# Tuning a minibinder against a small zinc finger protein

The target was the small zinc finger protein HVO-2753-like zinc-binding pocket domain-containing protein from the TACK group.

Target sequence: MSVKLSIREEVEPPICSSCGKIIHPREKGVEFYCPNCGEVLIRRDHMCRKQGAEYICPNCGFKGP

Starting minibinder: SPHISDAVKRRLFLIGLRVMGMTEKEFRDAGYALVNITADRTTLKGRPLDRVNMFFENKNGRLPDVQFVFYLKKDRPVAALRDGQPVAARYLN

A model of the two together, with the target as the first chain:
């Protein structure tokens, strides 16, 4: 069996684009690409979704939700 | 924050249901409720618009919660998002 040693990319935890907190696996978070530029994945936790908290796309400056 | 009349809120709610493919009875029977409405002023593609956020929570947890965002020009919806995904213009009539 031939298995090559490889360096895996560091896995970042999912972070809410509105509040900066970790989105835990059992939380009702969502993810979607920025509706203006399509280049950046936006993630939002449940509370920020429910309250309509603002996010700002880091690529194009779109202010969501 | 902008004043959004109850009539406009009702219309936006019904648009959301149409996007979800549900009657109002089906919406309630599936366990959904409209649990939050917020409104503010924003700019979209250089245009100043009112923005209305509506959050539909599934109380029994069997279906996903849904967030709608509506962009209004003089109380008429001209664009909308469903959880960040654009809503087809045909739904806004």
């Amino acid at each position: 069996m031939s298995v090559k040693l490889s360096i895996r990319e560091e896995v970042e935890p999912p972070i809410c684009s509105s509040c900066g907190k970790i989105i835990h696996p059992r939380e009702k978070g969502v993810e979607f690409y920025c509706p203006n530029c399509g280049e950046v994945l936006i993630r939002r936790d449940h509370m920020c979704r429910k309250q309509g908290a603002e996010y700002i796309c880091p690529n194009c400056g779109f202010k969501g939700p | 924050s902008p004043h959004i009349s109850d009539a406009v809120k009702r219309r936006l709610f019904l648009i959301g249901l149409r996007v979800m493919g549900m009657t109002e009875k089906e919406f309630r029977d599936a366990g959904y409720a409209l649990v939050n409405i917020t409104a503010d002023r924003t700019t979209l593609k250089g245009r100043p618009l009112d923005r209305v956020n509506m959050f539909f929570e599934n109380k029994n947890g069997r279906l996903p919660d849904v967030q709608f965002v509506f962009y209004l020009k003089k109380d008429r919806p001209v664009a909308a998002l469903r959880d960040g995904q654009p809503v087809a213009a045909r739904y806004l009539n």

All structures and changes in binding described here were computed predictions, not laboratory measurements.

## 1. P48L

The predicted consequence of P48L was essentially unchanged binding. Neither proline nor leucine at this spot on the binder's second strand kept steady contact with the target. Contacts appeared elsewhere, from binder L44 and K45 to target N36 and from binder D83 to target V30, but brought no clear benefit. The starting design remained the current lead.

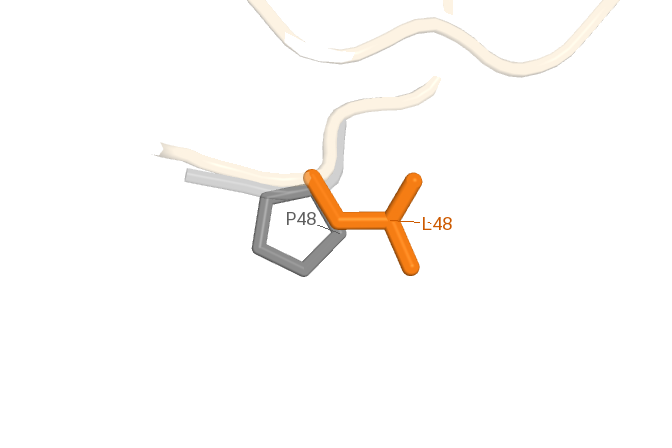
P48L, with the old binder laid onto the new pose, the old side chain gray and the new one orange; target residues, blue in close-ups, are too distant to appear. In every panel, a dashed line is a polar contact in that particular model; the discussion ignores those that don't recur across predictions.

## 2. Q67E

With Q67E, predicted binding improved. On the binder's third strand, glutamine had hydrogen-bonded to target R44 and the backbone of target R49. Glutamate formed a salt bridge with R44 and rested against target R49 and P65, while binder V35 gained contact with target K50. A negative charge probably suited the neighboring arginines better than a neutral amide. This mutant became the current lead.

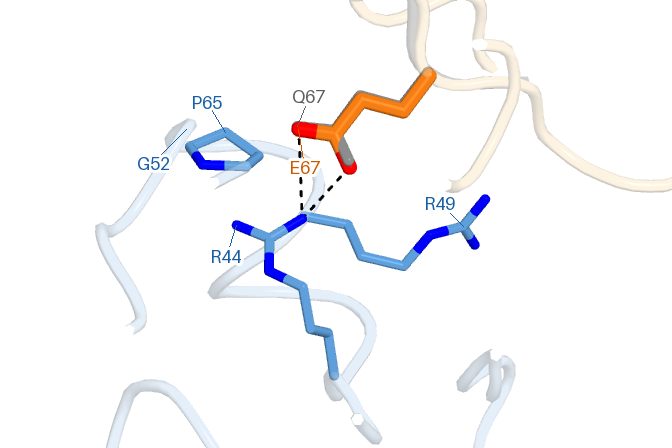
Q67E with target R44, R49, G52 and P65.

## 3. F55D

The F55D mutant was predicted to bind far more weakly than the current lead. Phenylalanine on the binder's second strand had lain against target H46, R49 and K50; with aspartate, no reliable bound arrangement emerged. Although arginine and lysine carry positive charges, their long hydrocarbon stems may have needed a broad, nonpolar partner here. The binder kept F55.

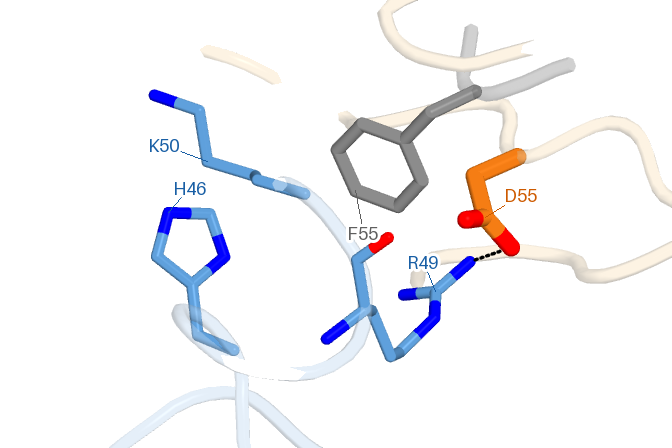
F55D with target H46, R49 and K50.

## 4. E57Y

E57Y was likely detrimental to binding, according to the prediction. Binder E57, on the second strand, had formed a salt bridge with target K50, which tyrosine only grazed. The aromatic ring apparently offered nothing to replace the charge pair, and the substitution was dropped.

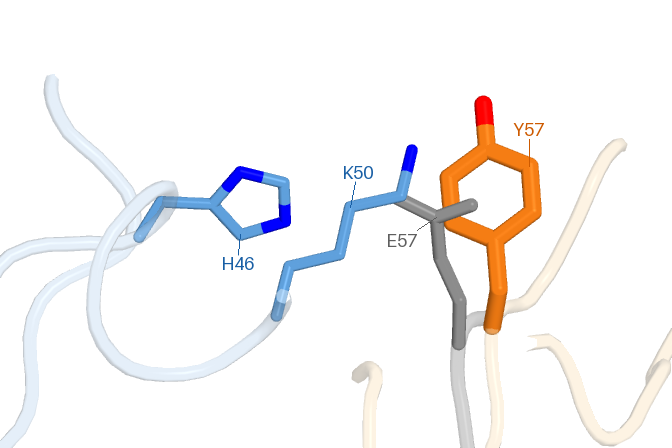
E57Y beside target H46 and K50.

## 5. N53H

N53H resulted in stronger predicted binding. Asparagine on the binder's second strand had only skimmed target R49, G52 and P65. Histidine hydrogen-bonded to the R49 backbone and settled against G52. Glycine leaves the nearby backbone exposed, and the larger, flat ring plausibly filled that space while supplying a polar contact. The current lead now carried N53H/Q67E.

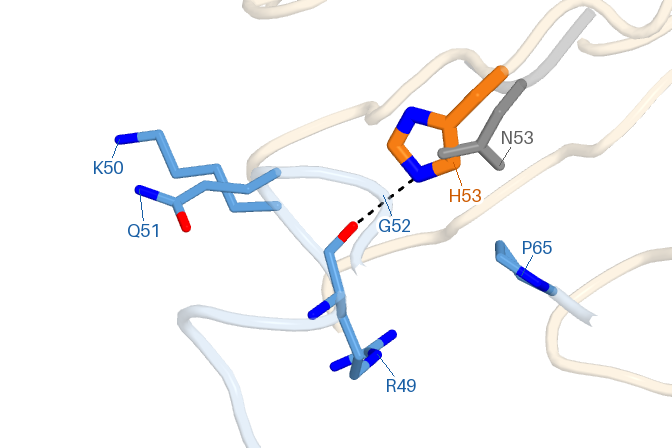
N53H among target R49, K50, Q51, G52 and P65.

## 6. V35I

In the case of V35I, modelled binding held steady. Valine and isoleucine on the binder's first strand both leaned against target K50. The extra carbon found no new partner, suggesting that valine already supplied enough nonpolar surface. V35 stayed in the binder.

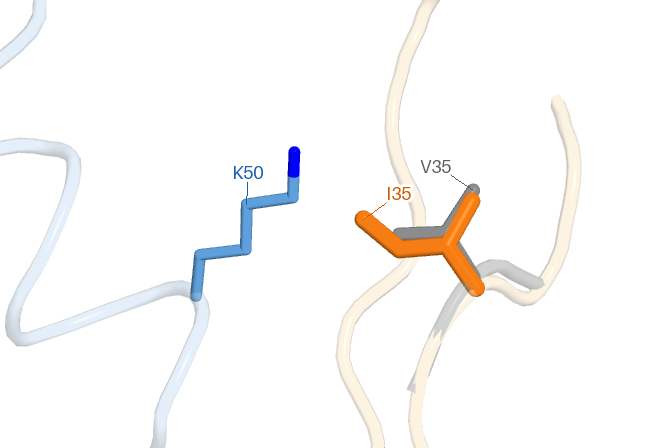
V35I next to target K50.

## 7. E67Q

The reversion E67Q gave a binder expected to bind far more weakly than the current lead. Binder E67 had paired with target R44 and touched target R49, and restoring glutamine left the complex without a dependable placement. Since this mutant was simply the starting design plus N53H, the histidine's benefit may have depended on the glutamate, which was retained.

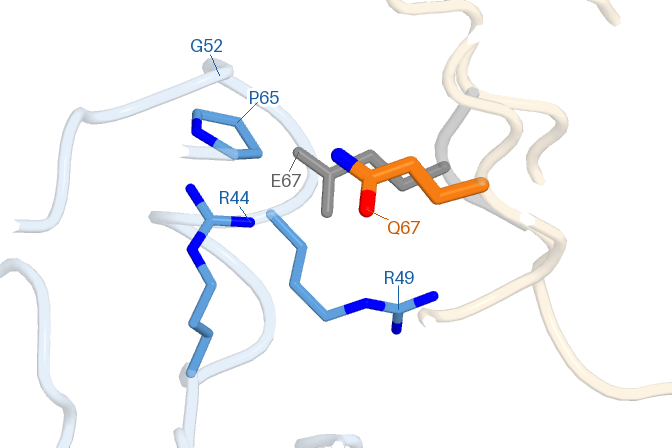
E67Q with target R44, R49, G52 and P65.

## 8. N36H

N36H was predicted to be detrimental to binding. On the binder's first strand, histidine preserved asparagine's hydrogen bond to the backbone of target K50 and added contact with target Q51. These contacts did not explain the decline. The current lead kept its asparagine.

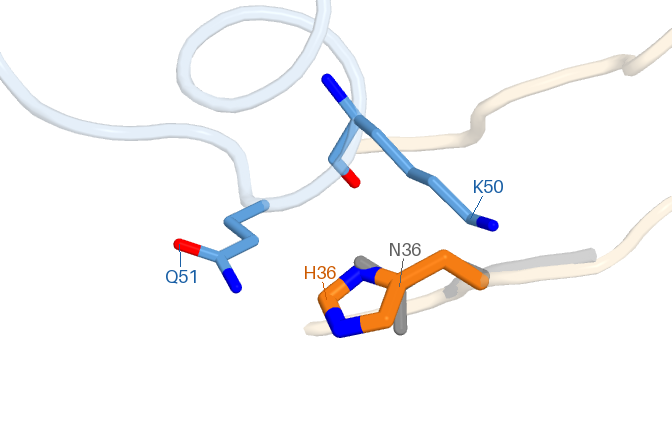
Binder substitution N36H beside target K50 and Q51.

## 9. D83W

The computed consequence of D83W was greatly weakened binding. From a binder loop, D83 had made a salt bridge with target R49, whereas the tryptophan mutant could not be placed with confidence. Lost charge, added bulk or both could have been responsible. The substitution was discarded.

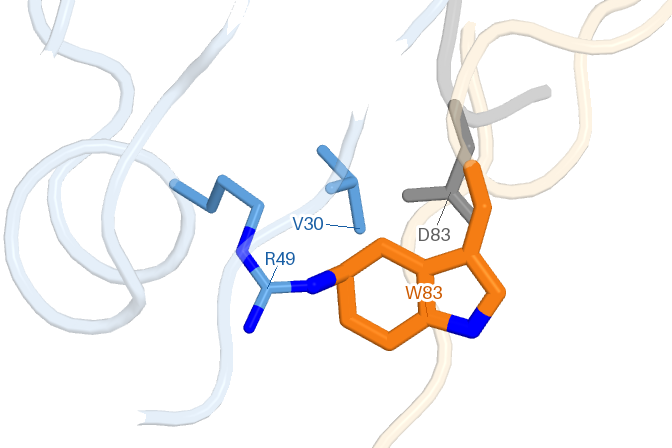
D83W with target V30 and R49.

## 10. E57Q

With E57Q, predicted binding worsened. Glutamine merely brushed target K50, where glutamate had formed a salt bridge, and new contacts from binder L44 and K45 to target N36 did not compensate. Because glutamine is nearly the same size as glutamate, this result and E57Y together pointed to charge as the useful property. Binder E57 stayed.

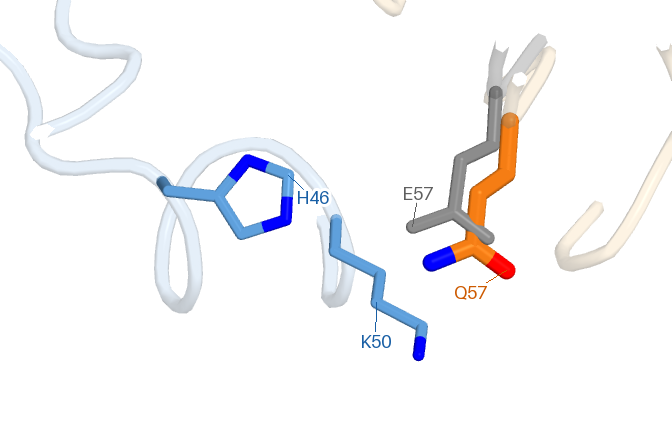
E57Q beside target H46 and K50.

## 11. E67V

The E67V mutant bound much more weakly than the current lead in the prediction. Glutamate had engaged target R44 and R49, but valine yielded no trustworthy complex. A short, nonpolar side chain presumably could not satisfy those arginines, however well valine generally suits a strand. It was not carried forward.

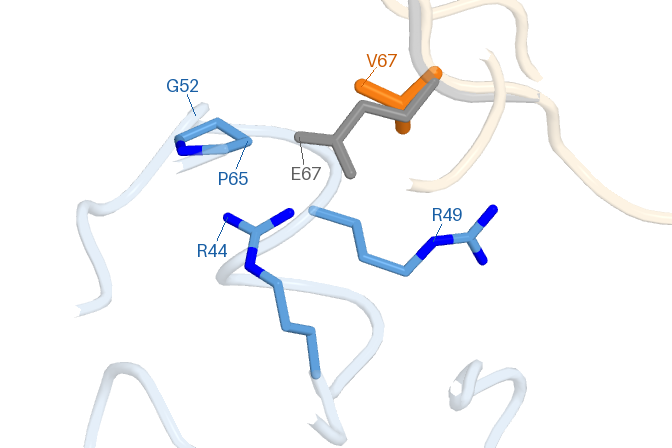
E67V laid onto the earlier design's pose, with target R44, R49, G52 and P65.

## 12. E67D

E67D was expected to harm binding relative to the current lead. Aspartate formed a salt bridge with target R49 in place of glutamate's bridge to target R44, and binder R51 gained a hydrogen bond to the backbone of target P65. The decline was milder than with glutamine or valine, suggesting that charge mattered most but glutamate's extra reach also counted. The binder retained E67.

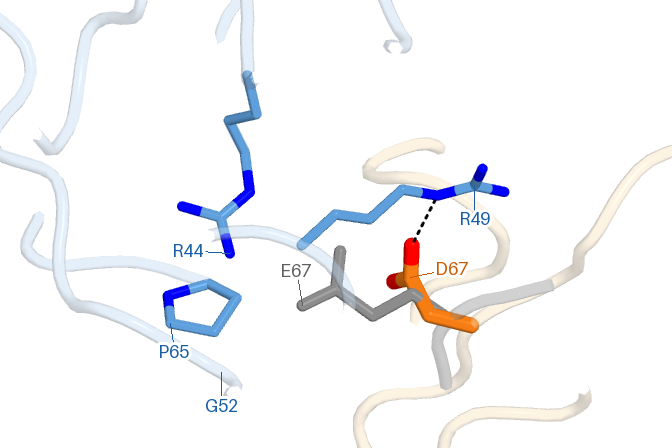
E67D with target R44, R49, G52 and P65.

## 13. G84V

G84V led to a large loss of predicted binding. This binder loop glycine had made only glancing contact with target F32, Y33 and P35, yet valine left the binding arrangement uncertain. The branched side chain may have crowded the target or distorted the loop holding binder D83, although the contacts could not establish either. Glycine was kept.

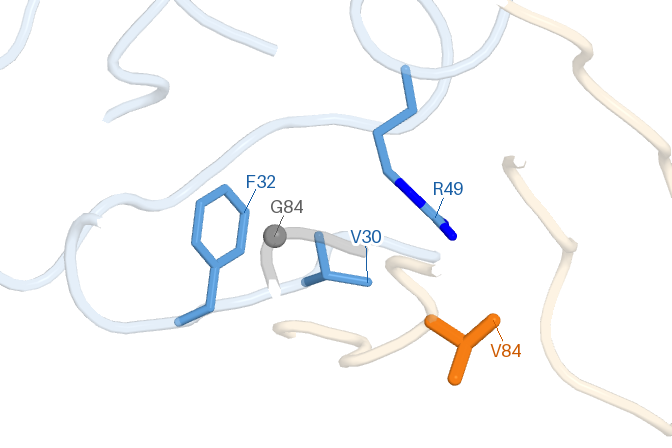
G84V laid onto the earlier design's pose, with target V30, F32 and R49.

## 14. R51Q

For R51Q, computed binding improved. Arginine on the binder's second strand had hydrogen-bonded to the backbone of target K63; glutamine instead nestled against target G64. Binder T42 now bonded to that K63 backbone, binder N36 gained a hydrogen bond to the backbone of target Q51, and binder L44 met target N36. Binder D65 lost its backbone hydrogen bond to target R49.

A shorter, neutral side chain may have let the binder's first strand settle closer to the target. The current lead became R51Q/N53H/Q67E.

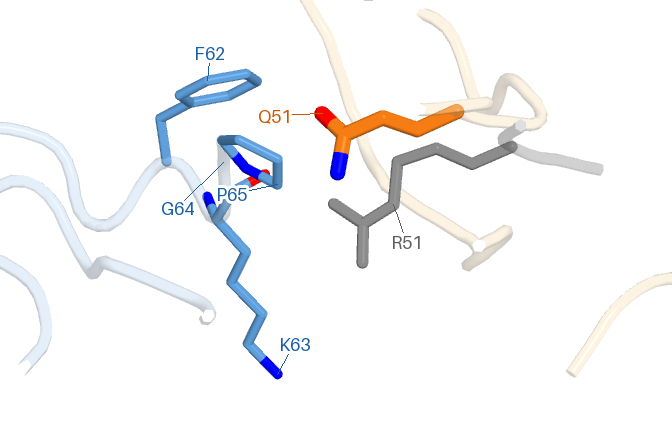
R51Q with target F62, K63, G64 and P65.

## 15. F55V

The F55V binder was predicted to bind far more weakly than the current lead. Valine still touched target K50 but lost phenylalanine's contacts with target H46 and R49. Binder V35, Q51 and Y71 also lost interactions with target K50, G64 and P65, respectively. Added contacts from binder E57 to target K50 and binder D65 to target R49 did not rescue it. Together with F55D, this suggested that the ring's breadth mattered, and F55 stayed.

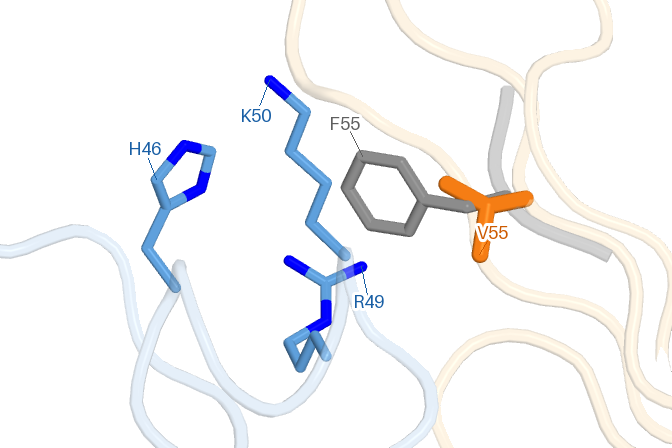
F55V with target H46, R49 and K50.

## 16. E67I

E67I was likely very detrimental to binding, as modelled. In the current lead, binder E67 formed salt bridges with both target R44 and R49; isoleucine gave no convincing bound structure. As with valine, hydrophobic surface seemed a poor replacement for negative charge, and the mutant was set aside.

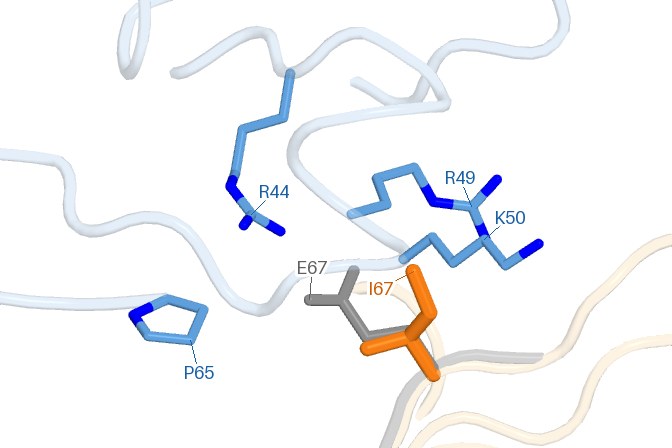
E67I laid onto the earlier design's pose, with target R44, R49, K50 and P65.

## 17. T43I

T43I left predicted binding about the same. Threonine and isoleucine on the binder's first strand both had only marginal contact with target N36 and F62. Binder Q51 gained a hydrogen bond to the backbone of target K63 and contact with target P65, while binder Y71 lost its bond to the P65 backbone. These shifts may have cancelled out, and the substitution was not adopted.

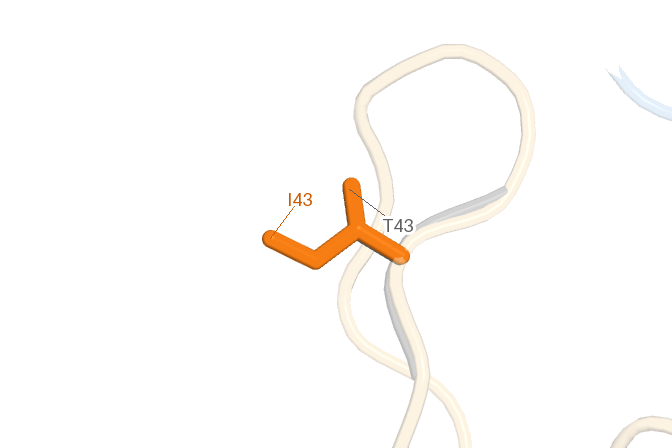
T43I, with no target residue near enough to be drawn.

## What this target wants from a binder

The best design overall was R51Q/N53H/Q67E, which had a confidently modelled interface and far better predicted binding than the start.

Final sequence: SPHISDAVKRRLFLIGLRVMGMTEKEFRDAGYALVNITADRTTLKGRPLDQVHMFFENKNGRLPDVEFVFYLKKDRPVAALRDGQPVAARYLN

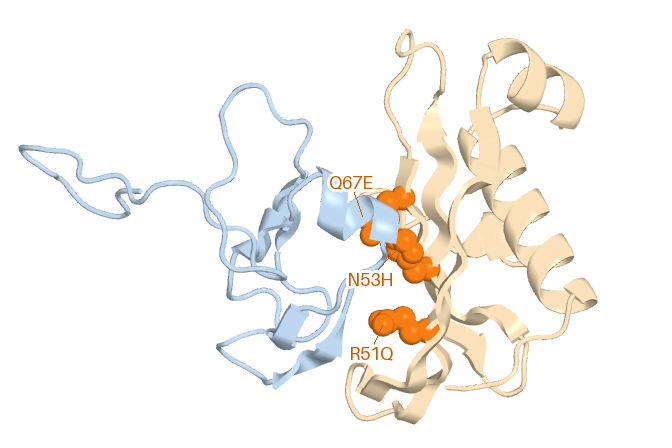
The whole final complex, with the target pale blue, the binder pale orange and the side chains changed by R51Q/N53H/Q67E as orange spheres.

The predictions favored well-placed acids facing the target's basic residues: binder E67 for target R44 and R49, binder D83 for target R49, and binder E57 for target K50. At binder position 67, both charge and length appeared to matter. The same basic patch also favored a broad aromatic ring, with binder F55 covering target H46, R49 and K50.

Along the target's exposed backbone, the preferred binder residues were asparagine at 36, glutamine at 51 and histidine at 53, the last apparently relying on E67. Binder position 35 accepted valine or isoleucine. Binder L44, V69, Y71 and L81 covered the nonpolar surface of target P35, F62 and P65, although no substitution tested their importance.

The predictions argued against neutralizing the interface acids, shortening binder E67, replacing binder F55 with a small side chain, even an acidic one, or adding bulk at binder loop positions 83 and 84. Extra hydrophobicity at binder positions 43 and 48, which had little or no contact with the target, brought no predicted gain.